Client: How does a binder grip a surface crowded with carboxylates, where the few nonpolar side chains lie among polar and basic ones? The target is a heavy metal transport/detoxification protein from Coriobacteriales, possibly one domain of it, and the binder is a 73-residue minibinder.

Target sequence: MRYMIKTENMSCGHCEAAVEAALMRVAGVSDAEADSVSNIVEVDCERAIAADELKAAIESAGDYRMISVRPVTRS

Starting binder: QKIRFLIRISDDTYPYIRINQKRNRYKVFAALLEKTSDDKFRLLSFDFVFVYETNSLDEVLEVIREFLRKFLQ

Predicted starting complex, target first:
Amino acid sequence: MRYMIKTENMSCGHCEAAVEAALMRVAGVSDAEADSVSNIVEVDCERAIAADELKAAIESAGDYRMISVRPVTRS
Amino acid sequence: QKIRFLIRISDDTYPYIRINQKRNRYKVFAALLEKTSDDKFRLLSFDFVFVYETNSLDEVLEVIREFLRKFLQ
């Protein structure tokens, strides 16, 4: 499964690493890539993950907000 | 290793491409962004977002060219 997450307030590479580390601590997440230019976070995972779990992880990493989340098909 | 391209097609509209290289794989992320301040951007629409993974640099260049072609005609 893959999720695309629209966020706000990521402004640097340090922010990217913090968000990625927080998401990697969520059970079932196999990869996370945060992009501070677009404020899009991509999450690859082995299970369906509730939007609230993703939101909690992202917002625990700092002063960032999850705006929306969209599941996408893996290719 | 990450390479980022932020391309200006108007005062506030910027196609954006990020290429991540991990070992022998490339991951291309592409999106259409709007400028909200001097150094800040946000996603204009999910309609132009895509991710493509390949071990072929030729395919990376092809997907970038196809993405940019949408905005340069």

Consultant: Charged groups lose water when covered, so they generally need partners, while nonpolar groups benefit from burial. All structures and binding outcomes here are computed predictions, not assay measurements. At the start, the binder's Lys2, Arg4, Arg18, Lys22 and Lys27 pair with target acids, and its Phe29, Leu33 and Val51 help cover the target's Met4, Val37, Ser38 and Ile40. Each mutant is built on the current lead and compared with it.

Client: Binder Leu6, on the first strand, only grazes target Val37. What does Leu6Met do?

Consultant: Predicted affinity stays about level, so leucine remains. Methionine is just as marginal against Val37, which suggests that its flexible chain finds little more to hold.

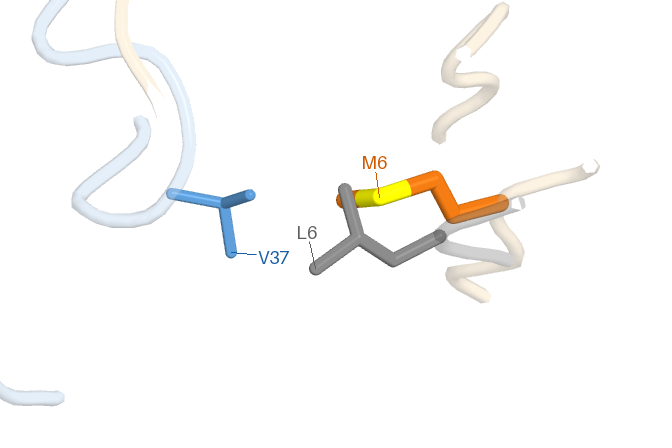
Leu6Met beside target Val37, with the old side chain gray, the new one orange and target residues blue. Only one of the repeated predictions is pictured each time, with dashes for its possible hydrogen bonds; a bond that most other predictions lack is treated as absent in the text.

Client: Binder Leu33, on the third strand, rests against target Val37 and Ser38. What about Leu33Lys?

Consultant: Predicted affinity falls sharply, and the mutation is dropped. No reliable bound arrangement emerges, so there are no new contacts to describe. A plausible cause is the cost of burying a charge against uncharged residues.

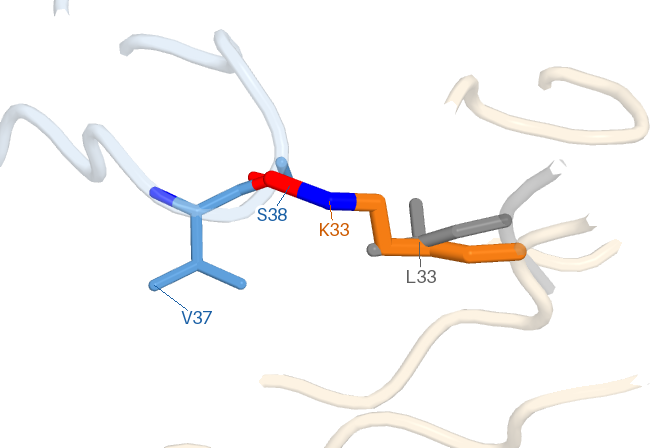
Leu33Lys with target Val37 and Ser38.

Client: Val49, in a binder loop, brushes target Met4. How does Val49Ile fare?

Consultant: There is little change in predicted affinity, and valine stays. Isoleucine reaches target Ile40, but that extra nonpolar contact apparently counts for little.

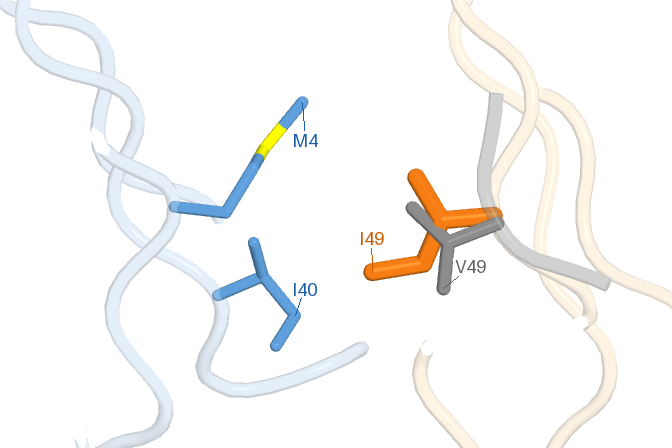
Val49Ile with target Met4 and Ile40.

Client: Take Asn20Leu + Lys27Tyr. Binder Asn20, on the second strand, hydrogen-bonds to target Glu33. Binder Lys27, on the third, forms salt bridges with target Glu33 and Glu42, near the like charge of target Arg2.

Consultant: Predicted affinity holds roughly steady, and neither mutation is kept. Leucine lies against Glu33, tyrosine has no lasting target contact, and binder Lys2 gains a bridge to Glu33. That new pairing and relief from Arg2 repulsion may offset the lost bonds.

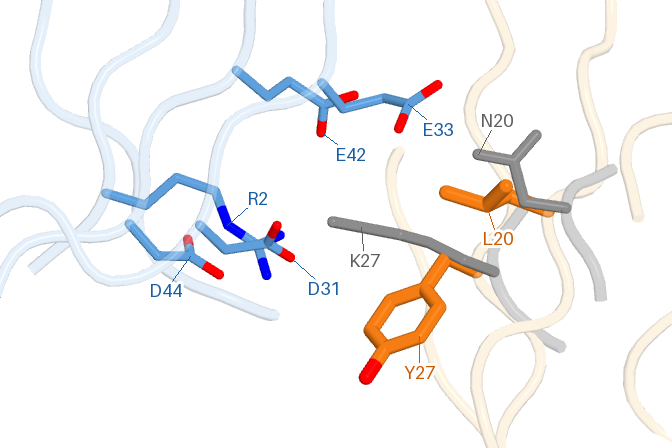
Asn20Leu + Lys27Tyr with target Arg2, Asp31, Glu33, Glu42 and Asp44.

Client: Back at binder Val49, with its faint touch on target Met4, what happens with Val49Phe?

Consultant: Predicted affinity is essentially unchanged, so the current lead stands. The ring does settle against Met4, but with two larger side chains making no clear difference, this loop position seems tolerant of nonpolar bulk.

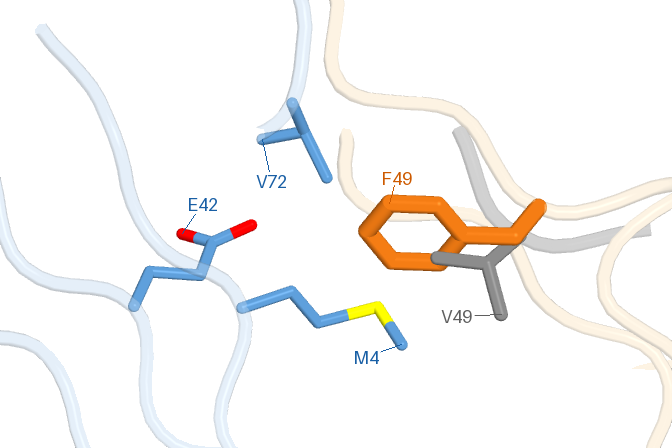
Val49Phe with target Met4, Glu42 and Val72.

Client: Binder Tyr16, on the second strand, hydrogen-bonds to target Asp35 and lies against it, Val37 and Ser38. Binder Lys27 pairs with target Glu33 and Glu42. What of Tyr16Trp + Lys27Leu?

Consultant: Predicted affinity decreases, and the pair is set aside. Tryptophan keeps the Asp35 bond and Val37 contact but loses Ser38, while leucine hardly reaches the acids. Binder Arg4 also loses its bridge to Asp35. Lost charge pairing may contribute, but the earlier mutant tolerates losing Lys27, so neither mutation can be blamed alone.

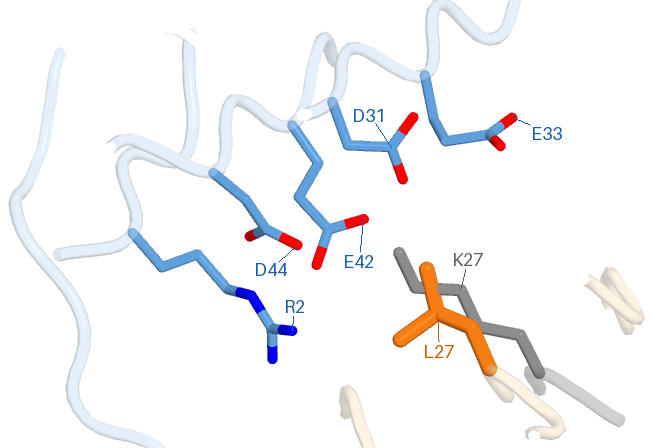
Lys27Leu with target Arg2, Asp31, Glu33, Glu42 and Asp44.

Client: And Leu33His, where the binder's leucine covers target Val37 and Ser38?

Consultant: Predicted affinity falls, though less than with lysine, and leucine stays. Histidine still touches both residues and adds hydrogen bonds to Ser38 and the Val37 backbone, while the bridge from binder Arg4 to target Asp35 disappears. Both replacements suggest a preference for a nonpolar side chain here. New hydrogen bonds need not repay the cost of stripping water from a polar group.

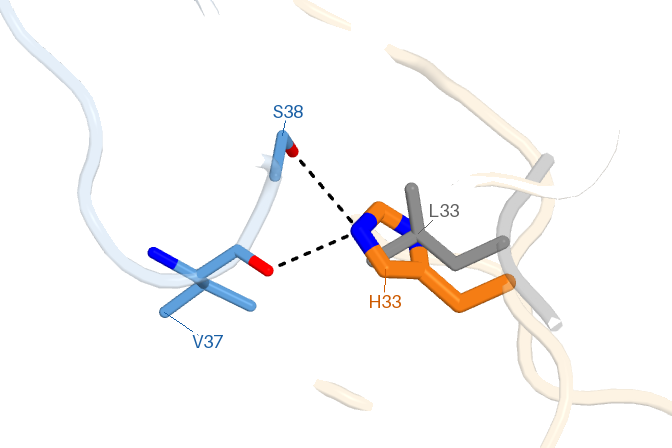
Leu33His with target Val37 and Ser38.

Client: Binder Arg18, on the second strand, bridges to target Glu33 and Asp35, as binder Lys27 does to Glu33 and Glu42. What comes of Arg18Trp + Lys27Glu?

Consultant: This mutant's predicted affinity decreases, so it is discarded. Tryptophan lies across target Glu33, Asp35 and Ile40 without balancing any charge. Glutamate pairs with target Arg2 but sits close to target Glu42 and Asp44. Removing two positive charges and adding a negative one probably suits this acidic surface poorly, though the two effects cannot be separated.

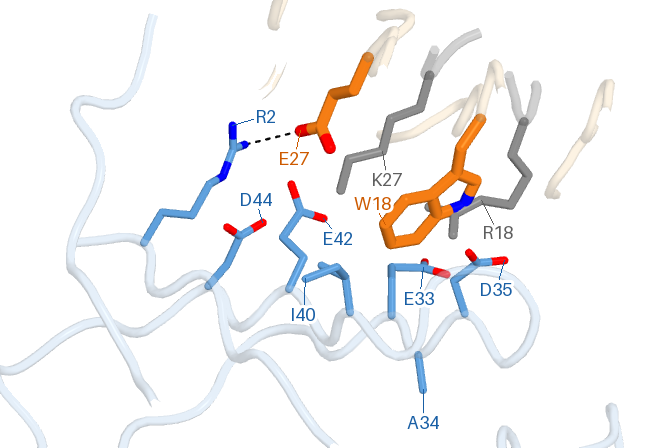
Arg18Trp + Lys27Glu with target Arg2, Glu33, Asp35, Ile40, Glu42 and Asp44.

Client: Lys40, on the binder's fourth strand, has no stable contact with the target. Does Lys40Gln matter?

Consultant: Predicted affinity hardly moves, and lysine is retained. Glutamine finds no steady partner either, as expected for a position outside the main interface.

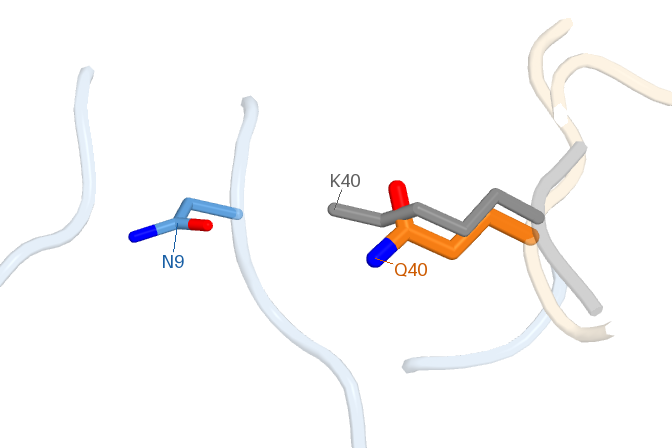
Lys40Gln with target Asn9.

Client: Lys40Ala + Phe46Tyr changes that same lysine along with a binder loop residue that leans on target Lys6, Ile40 and Arg70. What follows?

Consultant: The result is about the same predicted affinity, and neither is adopted. Alanine stays out of contact. On the target, tyrosine keeps Lys6 and Arg70, trades Ile40 for Met4 and hydrogen-bonds to Ser68. Binder Val51 loses its Met4 contact, so gains and losses may cancel.

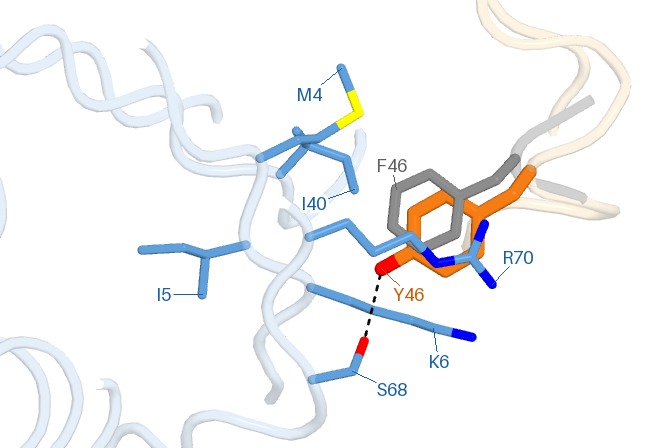
Phe46Tyr with target Met4, Ile5, Lys6, Ile40, Ser68 and Arg70.

Client: Binder Val51, on the fifth strand, sits against target Met4. How about Val51Gln?

Consultant: Predicted affinity remains much as it is, and valine stays. Glutamine preserves the Met4 contact and adds a hydrogen bond to target Glu42, which perhaps just pays for drawing its amide out of water.

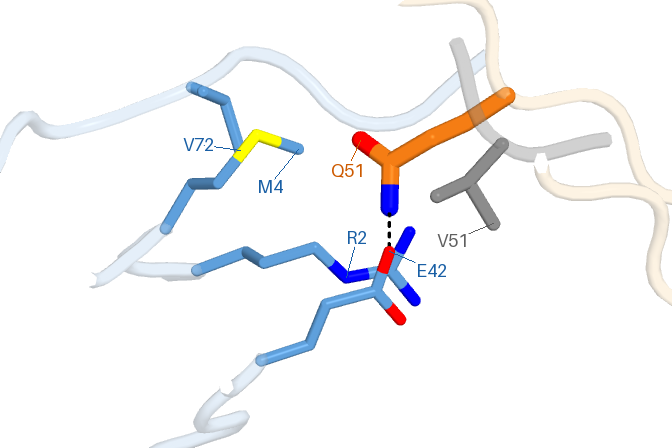
Val51Gln with target Arg2, Met4, Glu42 and Val72.

Client: Asp47, in a binder loop, makes no persistent target contact. What does Asp47Glu give?

Consultant: Predicted affinity rises, and this mutant becomes the current lead. Glutamate has no steady partner either. Elsewhere, binder Lys2 switches from target Glu16 to Glu33, binder Arg18 settles against Glu33, and binder Lys27 lets go of it. These contacts do not explain the gain.

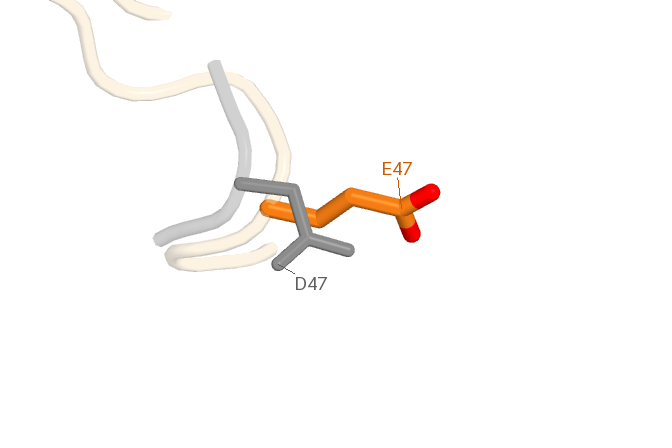
Asp47Glu, with no target residue near enough to be drawn.

Client: In this lead, binder Lys22 on the second strand pairs with target Asp31, and binder Lys27 pairs with target Glu42 near Arg2. What about Lys22Arg + Lys27Arg?

Consultant: Predicted affinity increases, so both join Asp47Glu in the current lead. Arg22 bridges to target Asp31 and Glu33, and Arg27 to target Asp31, Glu42 and Asp44, although Arg2 is still close. The charge is unchanged, so the likely advantage is arginine's broad guanidinium group, which can engage several carboxylates. How much each mutation contributes is unknown.

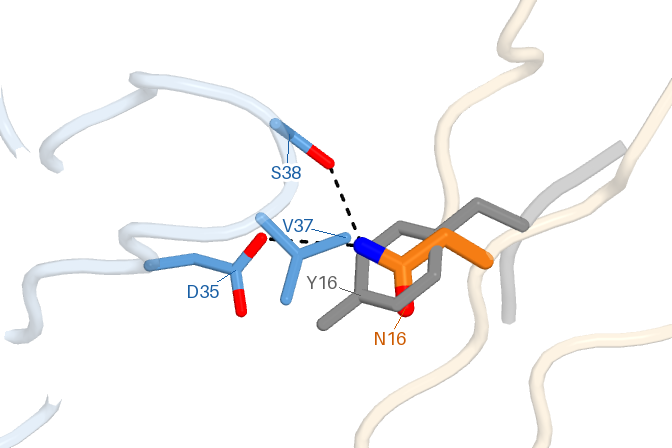
Tyr16Asn with target Asp35, Val37 and Ser38.

Client: In order, though, Tyr16Asn comes before that arginine pair and is built on the Asp47Glu lead. It replaces the binder tyrosine that bonds to target Asp35 and covers Val37 and Ser38. How does it compare with that lead?

Consultant: Predicted affinity is about equal, so tyrosine is carried into the arginine mutant. Asparagine hydrogen-bonds to Asp35 and Ser38 and still touches Val37, suggesting that a small polar side chain can stand in for the ring.

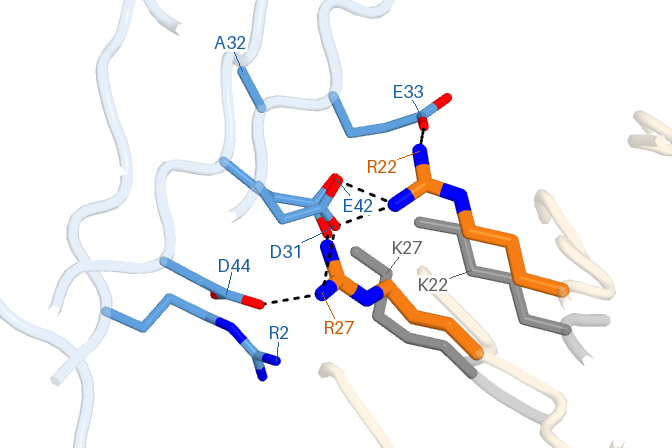
Lys22Arg + Lys27Arg with target Arg2, Asp31, Glu33, Glu42 and Asp44.

Client: On the fifth strand of the lead with both new arginines, Phe50 has no steady target contact and Val51 meets target Met4. What does Phe50Arg + Val51Ser do?

Consultant: Predicted affinity falls, and the current lead stands. Arginine finds no lasting partner, while serine hydrogen-bonds to target Arg2 and Glu42 but leaves Met4. Since the tolerated glutamine keeps that contact, uncovering Met4 may be the cost. Replacing Phe50 could also disturb the binder's own fold.

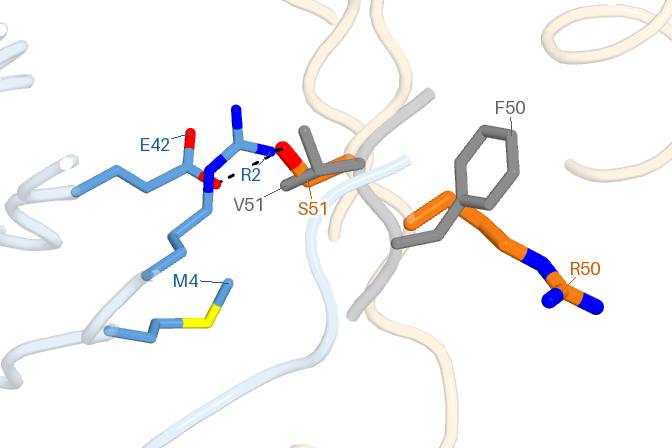
Phe50Arg + Val51Ser with target Arg2, Met4 and Glu42.

Client: Binder Phe29, on the third strand, presses against target Ser38 and Ile40. How does Phe29Leu fare?

Consultant: Predicted affinity decreases, so phenylalanine stays. Leucine keeps Ile40 but touches target Asp35 instead of Ser38, and binder Arg18 loses its bridge to Asp35. The flat ring probably fits this space better and leaves the neighbouring charges free to pair.

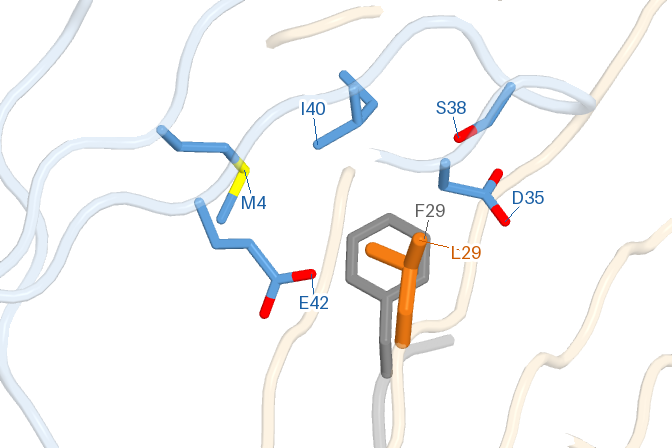
Phe29Leu with target Met4, Asp35, Ser38, Ile40 and Glu42.

Client: Which design is best overall?

Consultant: The one carrying Lys22Arg + Lys27Arg + Asp47Glu. Its predicted affinity is far above that of the start, and its interface is modelled with confidence.

Final binder: QKIRFLIRISDDTYPYIRINQRRNRYRVFAALLEKTSDDKFRLLSFEFVFVYETNSLDEVLEVIREFLRKFLQ

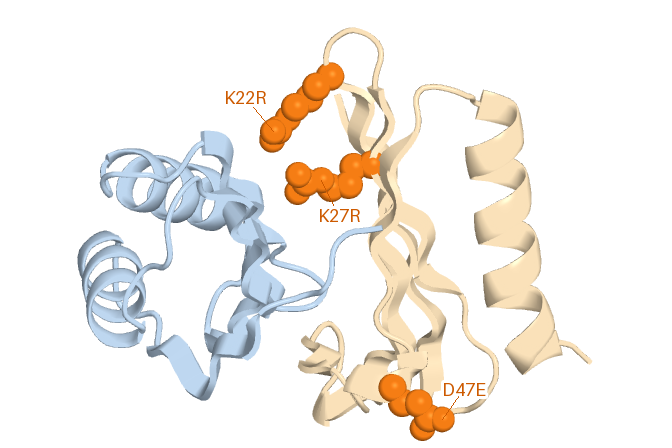
The whole final complex, with the target pale blue, the binder pale orange and side chains that differ from the start as orange spheres.

Client: So what does this target want from a binder?

Consultant: The predictions favor positive side chains at binder positions 2, 4, 18, 22 and 27 facing the target's acids, with arginine preferred at 22 and 27 taken together. Beside these, they favor a nonpolar Leu33 on target Val37 and Ser38, an aromatic Phe29 on target Ser38 and Ile40, and a side chain at 51 that covers target Met4. Binder position 16 accepts tyrosine or asparagine as a partner for target Asp35, and glutamate is preferred at binder position 47 for no evident reason.

They disfavor lysine or histidine at 33, leucine at 29, and the combined loss of positive charge at 18 and 27. Extra bulk at 49 brings no clear predicted gain, and neither does simply adding hydrogen bonds.